The starting design was a nanobody modelled with all three CDR loops against its target, a MoaD/ThiS family protein.

Target sequence: MSNVSVKVLLFATFRKKYGSKELTIECDGTLKGLIESASRILGGEFYSDVYNSERGMVRDDLIFTVNGRNIKDLKGDIELKDGDVVAIFPPLAGGINSSKLIEV

Starting nanobody: QVQLVESGGGLVQAGGSLRLSCAASGRTSNIILMGWFRQAPGKERDIVAAIFTFDDKTYYADSVKGRFTISRDNAKNTVYLQMNSLKPEDTAVYYCNAIVWDPEHRGFYDSWGQGTQVTVSS

Structure prediction before any mutation:
């Protein structure tokens, strides 16, 4: 059973792709759980857009913040709490090597 | 409250260069991302380049890679766009944008400049 309610903010081309700039997501407090829950609402492409399942982590070509702080600056397992704000910024121009993710 | 002021636009011949500046003022310490967008007549506003303030990671639209360079001066809260090898299709109004964290309301807000016109003639 999900324990936390997290606000997810989408920016730039994610807003156009998913048609939403913000969502409230119920999840188990993990980054993976948040992303899985959000992808059930936004569609299955969201999971692969944000999460690298081979490495078991958020894609490192994104900027992903929790309460304004980049997750790359956080140590250990990240635990989300009720009312946390997650912000996700896509790779600009469709990622480092592709413009297909930025069709406007 | 963050205010952005662009400068450096103008008329230039194809192949030429321009340097755009965007000066940020107000509560600038909470800016997490600054960037340049452009809007040509009859088109939607499109990303050109962006820079993150906490690690200076940069991104470029494919159409400008190798020709445009975004950079930042932390001491002056100013972002630059060096535009080389300009083409007529670069003609647009260029807007500066900042994404700012508001810890009081636990959210982000956009700040936009008023824009600066770049016109590239053949």
């Amino acid at each position: 059973m999900s324990n936390v309610s997290v606000k997810v903010l989408l920016f730039a081309t994610f807003r156009k792709k998913y048609g939403s700039k913000e969502l409230t997501i119920e999840c188990d407090g993990t980054l993976k759980g948040l992303i899985e829950s959000a992808s059930r609402i936004l569609g299955g492409e969201f999971y692969s857009d944000v999460y690298n399942s081979e490495r078991g982590m958020v894609r490192d070509d994104l900027i992903f913040t929790v309460n304004g702080r980049n997750i790359k600056d956080l140590k250990g397992d990240i635990e989300l709490k009720d009312g946390d704000v997650v912000a996700i910024f896509p790779p600009l121009a469709g990622g480092i090597n592709s413009s297909k993710l930025i069709e406007v | 409250q963050v205010q952005l002021v662009e400068s450096g636009g103008g008329l230039v011949q194809a192949g030429g260069s321009l340097r755009l500046s965007c000066a940020a003022s107000g509560r600038t310490s909470n800016i997490i991302l600054m960037g340049w967008f452009r809007q040509a007549p009859g088109k939607e506003r499109d990303i050109v380049a962006a820079i993150f303030t906490f690690d200076d990671k940069t991104y470029y639209a494919d159409s400008v890679k190798g020709r445009f360079t975004i950079s930042r001066d932390n001491a002056k809260n100013t972002v630059y766009l060096q535009m080389n090898s300009l083409k007529p299709e670069d003609t647009a109004v260029y807007y500066c944008n900042a994404i700012v964290w508001d810890p009081e309301h636990r959210g982000f807000y956009d700040s936009w400049g008023q824009g600066t016109q770049v016109t590239v003639s053949s």

Numbering runs sequentially along each chain, not by an antibody scheme. The binder's I32, F52 and F108 lay on hydrophobic strand residues of the target, among them L9, I63 and F89, while its W101 and R106 met the loop around target N67. Every structure and binding change here came from computation, and none was measured in the lab.

The first mutant was R106N/F108I/D110W. Binder R106 had hydrogen-bonded to target N67 and formed a salt bridge with D84, F108 had rested on target L9, F11 and A87, and D110 had no stable partner. The predicted effect on binding was strongly unfavorable. No reliable pose emerged, perhaps because a charge pair and an aromatic anchor went together.

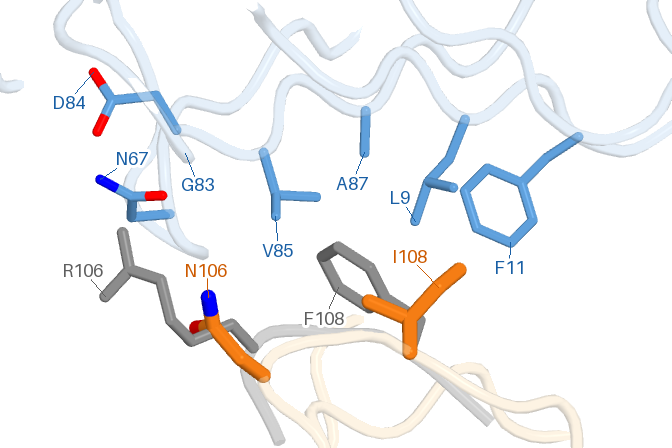
F108I and R106N, overlaid on the earlier pose near target L9, F11, N67 and D84, with old side chains gray, new ones orange and target residues blue. Only one of the repeated predictions is pictured each time, with dashes for its possible hydrogen bonds; a bond that most other predictions lack is treated as absent in the text.

M34V/D110N changed two binder residues that had no lasting contact with the target. It went down as a large predicted gain and became the baseline. V34 still touched nothing, but N110 hydrogen-bonded to the backbone of target I102 and packed against V104. An amide can donate a hydrogen bond where aspartate cannot, a plausible explanation, though V34 may have helped indirectly.

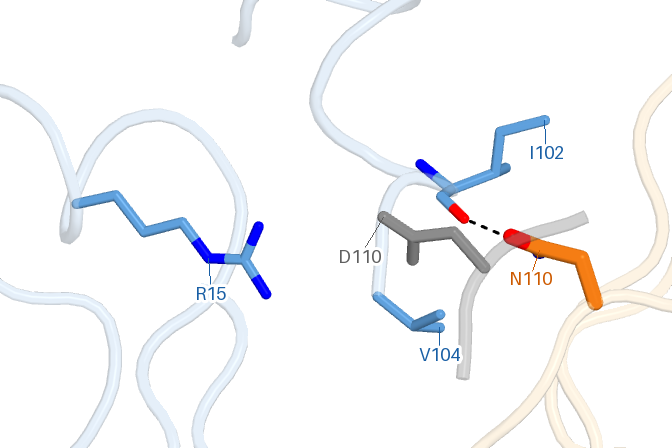
D110N beside target I102 and V104.

Next came I32L/L33Y/I99Q. Binder I32 had sat on target F89, L33 on L101 and I102, and I99 on I102 and V104. Predicted binding was sharply diminished. L32 added target I63 and Y33 bonded to the backbone of L101, but Q99 only grazed its neighbors, and binder F108 lost target L9 and V104. A polar side chain probably suited this greasy patch poorly.

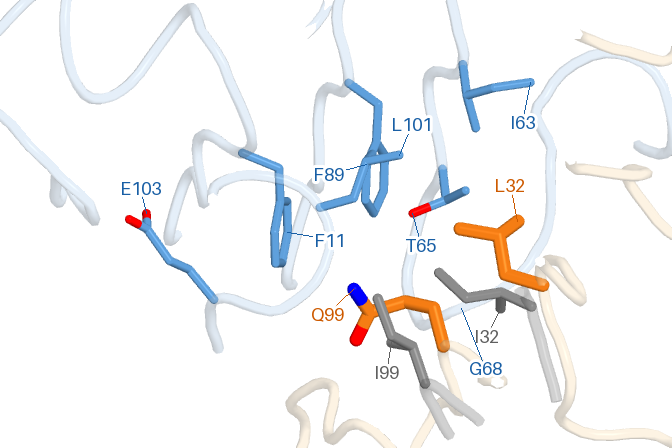
I99Q and I32L near target F11, I63, F89 and L101.

S29D/Y59L/Y109W involved the binder's fringe: S29 had no steady partner, Y59 brushed target I96, and Y109 brushed V104. These edits left predicted binding about the same, and the baseline stood. L59 packed on target L92 and I96, while D29 and W109 engaged no more than their predecessors, suggesting some tolerance at the edges.

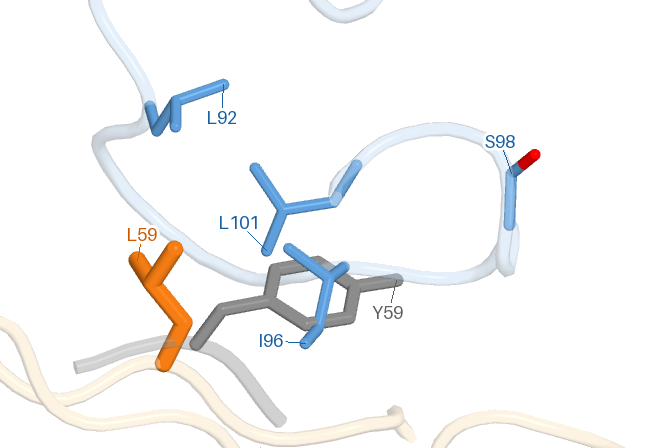
Y59L beside target L92 and I96.

I32R/F54L/F108V replaced the binder residues covering target F89 (I32), I63, T65 and N70 (F54), and L9, F11, A87 and V104 (F108). The computed call was heavily unfavorable. The complex had no dependable pose. Putting a charge against a hydrophobic face and removing two rings could each have contributed.

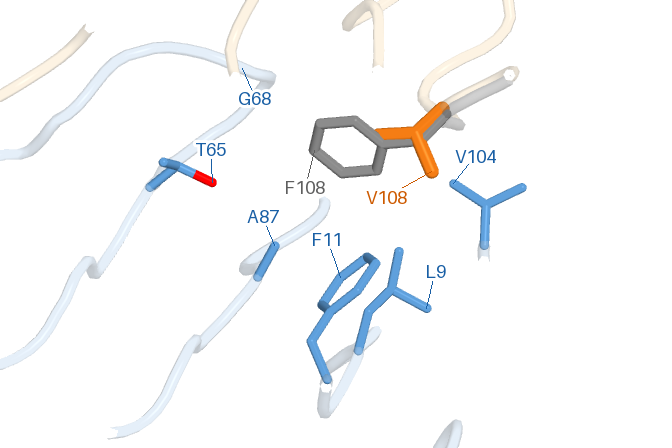
F108V, overlaid on the earlier pose, with target L9, F11, A87 and V104.

Y59D/F108G altered the binder's light touch on target I96 and, again, the ring over L9, F11, A87 and V104. This pair registered as a large predicted loss. No convincing pose was found. Glycine leaves nothing to cover that patch, the likelier cause, although D59 was not tested alone.

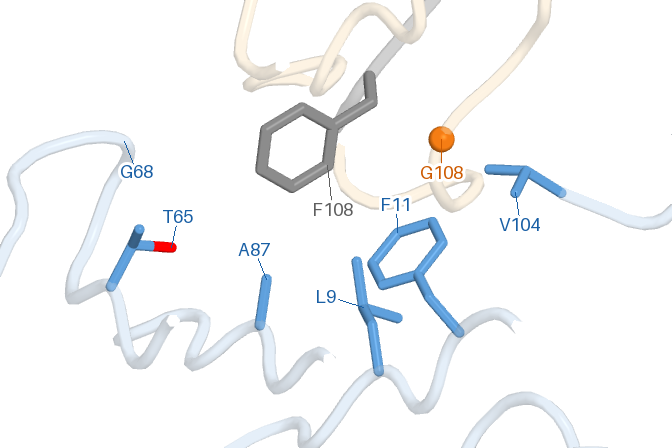
F108G with target L9, F11, A87 and V104.

In L33R/F54K/N97V, binder L33 had packed on target L101 and I102, F54 on I63, T65 and N70, and N97 had skimmed I102. Modelled binding was reduced. K54 formed a salt bridge with target D73, and binder D55 gained one with K72, but R33 made only glancing contacts and V97 none that held. The new charge pairs apparently did not repay the lost packing.

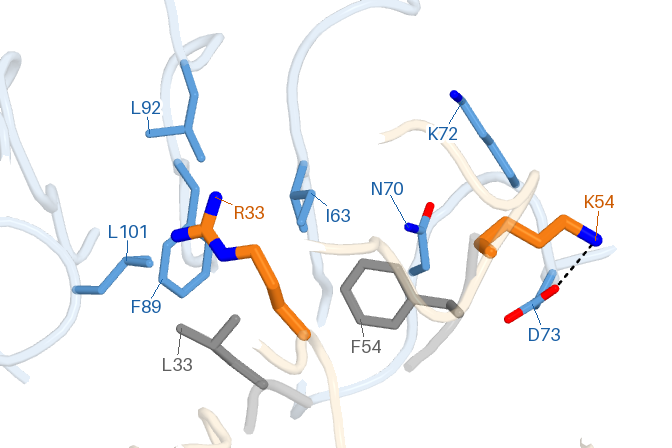
F54K and L33R near target I63, K72, D73 and L101.

I32V/N110D shortened the binder residue on target F89 and restored aspartate where N110 had bonded to the backbone of I102. The combination impaired predicted binding. V32 hardly reached F89, D110 kept target V104 but lost the hydrogen bond, and binder F108 slipped off V104. This fit the idea that the amide mattered, without isolating it.

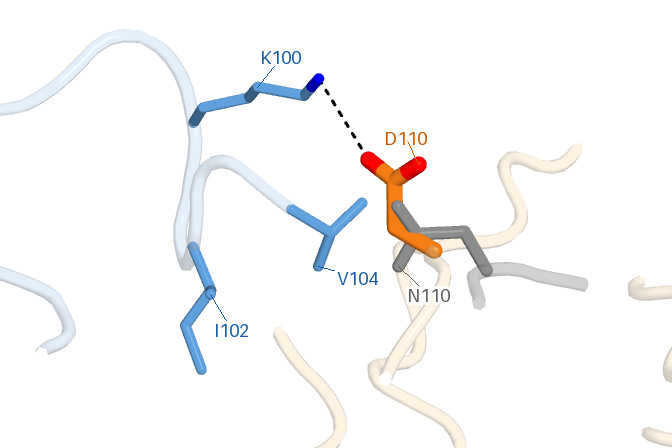
N110D beside target I102 and V104.

With I32L/A50D/I99F, the binder's old contacts were I32 on target F89, A50 faintly on L101, and I99 on I102 and V104. The prediction was unfavorable. L32 kept F89 and D50 grazed target I96, while F99 moved to F11, F89 and L101, and binder F108 again lost V104. The larger ring may have crowded its neighbor, or the acid may have been poorly placed among nonpolar residues.

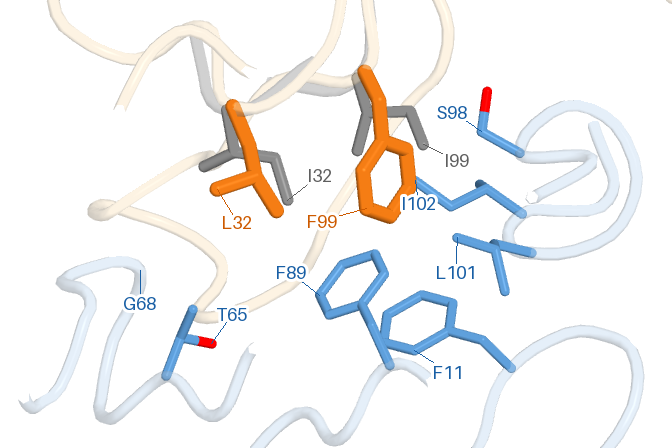
I99F and I32L near target F11, F89, L101 and I102.

F54M/F108E/Y109K exchanged three binder aromatics: F54 on target I63, T65 and N70, F108 on the L9 patch, and Y109 just touching V104. The computed effect was a steep loss. The model gave no trustworthy pose. Burying glutamate against nonpolar side chains is costly and may have been much of the trouble.

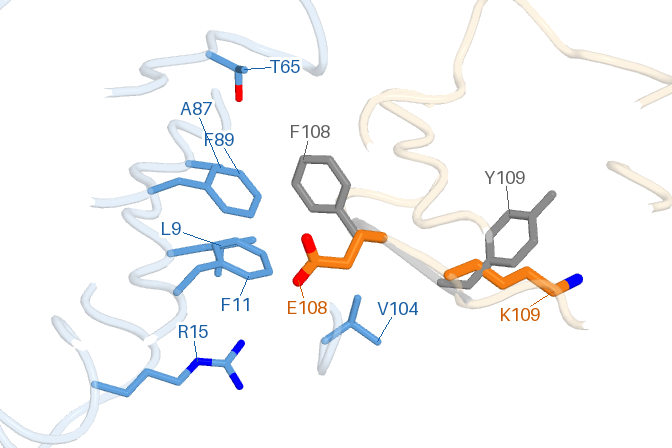
F108E and Y109K, overlaid on the earlier pose, near target L9, F11, R15 and V104.

In N30G/K57R/H105R, only binder K57 had touched the target, and then just lightly at D61. Predicted binding was enhanced, and this became the baseline. R57 hydrogen-bonded to the backbone of target D61 and packed on I63, despite the like charge of K72 nearby. Binder Y59 and N110 gained bonds to the backbones of target I96 and V104. Arginine's longer reach was a likely contributor, though indirect effects of G30 and R105, both still out of contact, could not be excluded.

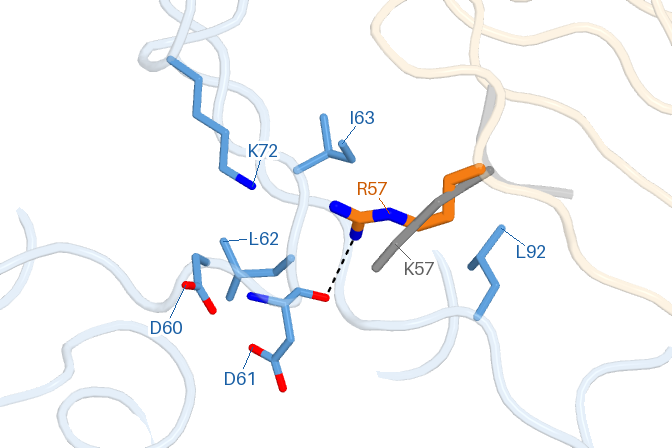
K57R with target D61, I63 and K72.

L33P/R57Q/Y109E replaced that binder arginine on target D61 and I63, along with L33 and Y109, which by then only skimmed target I102 and V104. The edits badly impaired predicted binding. P33 packed on target F89, Q57 switched to L92 and its backbone, and E109 remained marginal. Leaving the acidic loop probably hurt, and proline may have distorted CDR1.

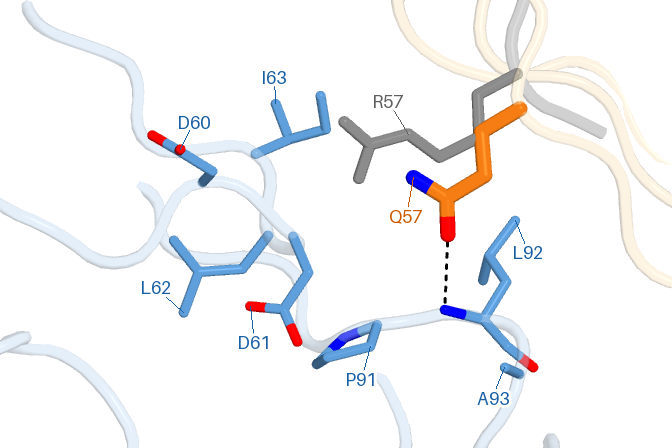
R57Q near target D61, I63 and L92.

W101M/F108W/Y109F took on CDR3. Binder W101 had bonded to the backbone of target N67 and packed on N67, G68 and V85, F108 had covered L9, A87 and V104, and Y109 had grazed V104. The computed call was strongly unfavorable. No pose was placed with confidence. Methionine lacks tryptophan's hydrogen-bond donor, and W108 may have been too bulky.

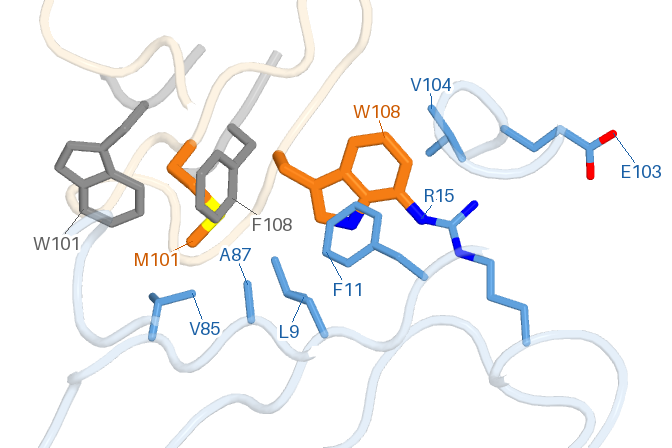
F108W and W101M near target L9, F11, V85 and A87.

R57W/W101Q/F108W changed the same binder residues at target N67 and L9, plus R57 at D61 and I63. It came out as a large predicted loss. Again the pose was unresolved. Glutamine can donate a hydrogen bond but has no broad ring for packing, though with three contacts disturbed the blame could not be divided.

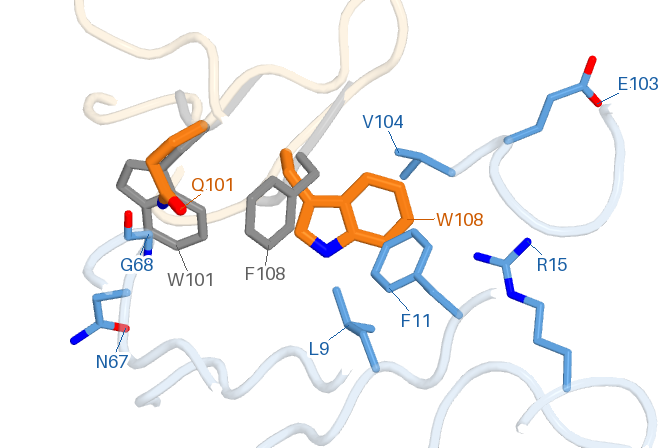
F108W and W101Q, overlaid on the earlier pose, near target L9, F11, N67 and G68.

Then came Y59F/Y109R/N110V. Binder Y59 had packed on target L92, A93 and I96 and bonded to the I96 backbone, N110 had packed on E103 and V104 and bonded to the V104 backbone, and Y109 had brushed V104. Modelled binding fell steeply. F59 kept only L92, V110 kept its packing, and R109 stayed peripheral. Both backbone hydrogen bonds vanished, a likely reason for the drop.

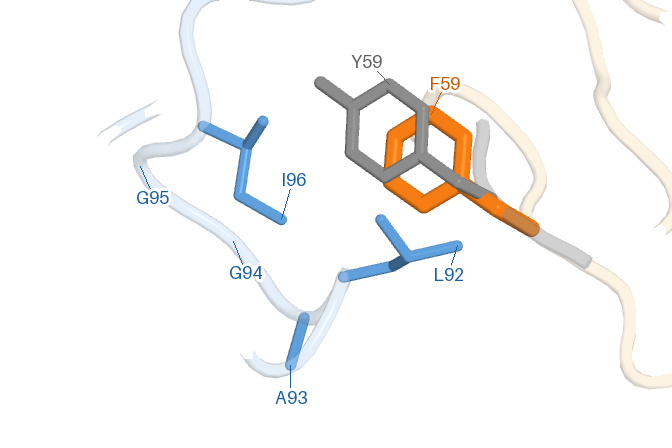
Y59F beside target L92, A93 and I96.

In I32V/F52N/D56G, binder I32 had rested on target F89, F52 on I63, F89 and L92, and D56 on nothing steady. These edits improved predicted binding and were carried forward. V32 held F89 and N52 kept only I63, while binder L33 gained target I63, L92 and L101, and F54 left I63 and T65. Removing the ring at 52 may have made room for L33. Since V32 had also appeared in a losing mutant, context seemed to matter.

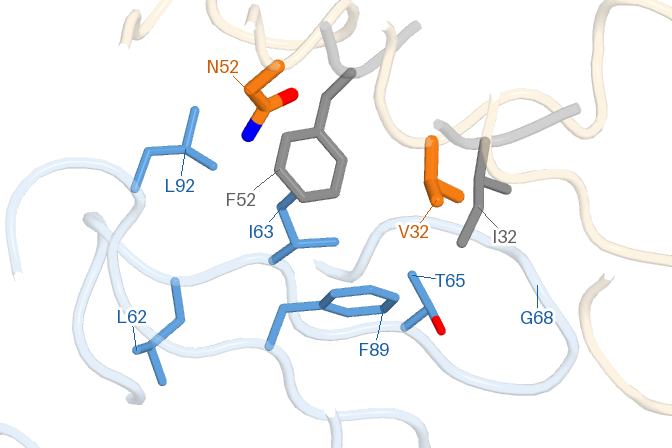
F52N and I32V near target I63, F89 and L92.

N52D/D55G/N110T edited binder N52 on target I63, the D55 salt bridge to K72, and N110, now packed on I102 and bonded to its backbone. The predicted effect was unfavorable. D52 stayed on I63, G55 scarcely touched K72, and T110 packed on target V104 without a hydrogen bond. Losing the salt bridge and the backbone bond plausibly explained the decline.

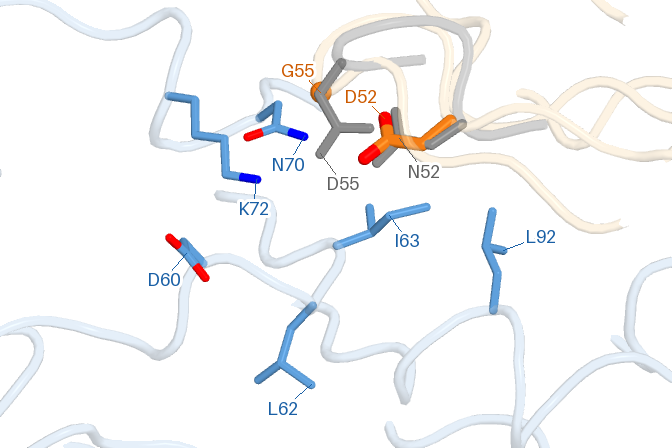
N52D and D55G near target D60, I63 and K72.

The best design overall therefore combined M34V/D110N, N30G/K57R/H105R and I32V/F52N/D56G. Its predicted binding was far better than the start's, with a confidently modelled interface.

Final nanobody: QVQLVESGGGLVQAGGSLRLSCAASGRTSGIVLVGWFRQAPGKERDIVAAINTFDGRTYYADSVKGRFTISRDNAKNTVYLQMNSLKPEDTAVYYCNAIVWDPERRGFYNSWGQGTQVTVSS

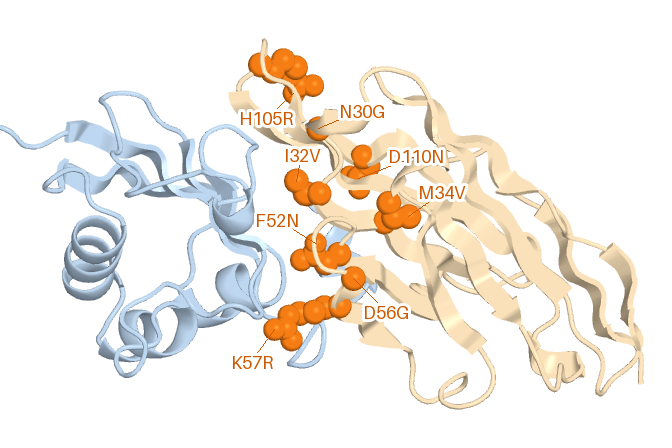
The whole final complex, with the target pale blue, the binder pale orange and the changed side chains as orange spheres.

For this target, the predictions favored a hydrophobic center. Binder F108 covered target L9, F11, A87 and V104, and W101 lay on N67, G68 and V85. Every mutant that replaced either lost its pose, though always alongside other edits. Aliphatic side chains at binder 32, 33 and 99 suited target F89, I63, L92, L101 and V104, while framework F37 and W112 met target I102.

Around that center, the predictions favored well-placed polar partners: binder N110 for the backbone at target I102, R57 for the acidic loop (finally pairing with D60), D55 for K72, and R106 for N67. The best design also kept binder F54 against target N70, K72 and D73 and Y59 on L92, with a small amide at 52. The changes to avoid, on these predictions, were charged or polar residues in the hydrophobic center, resizing F108, and giving up hydrogen bonds to the target's backbone.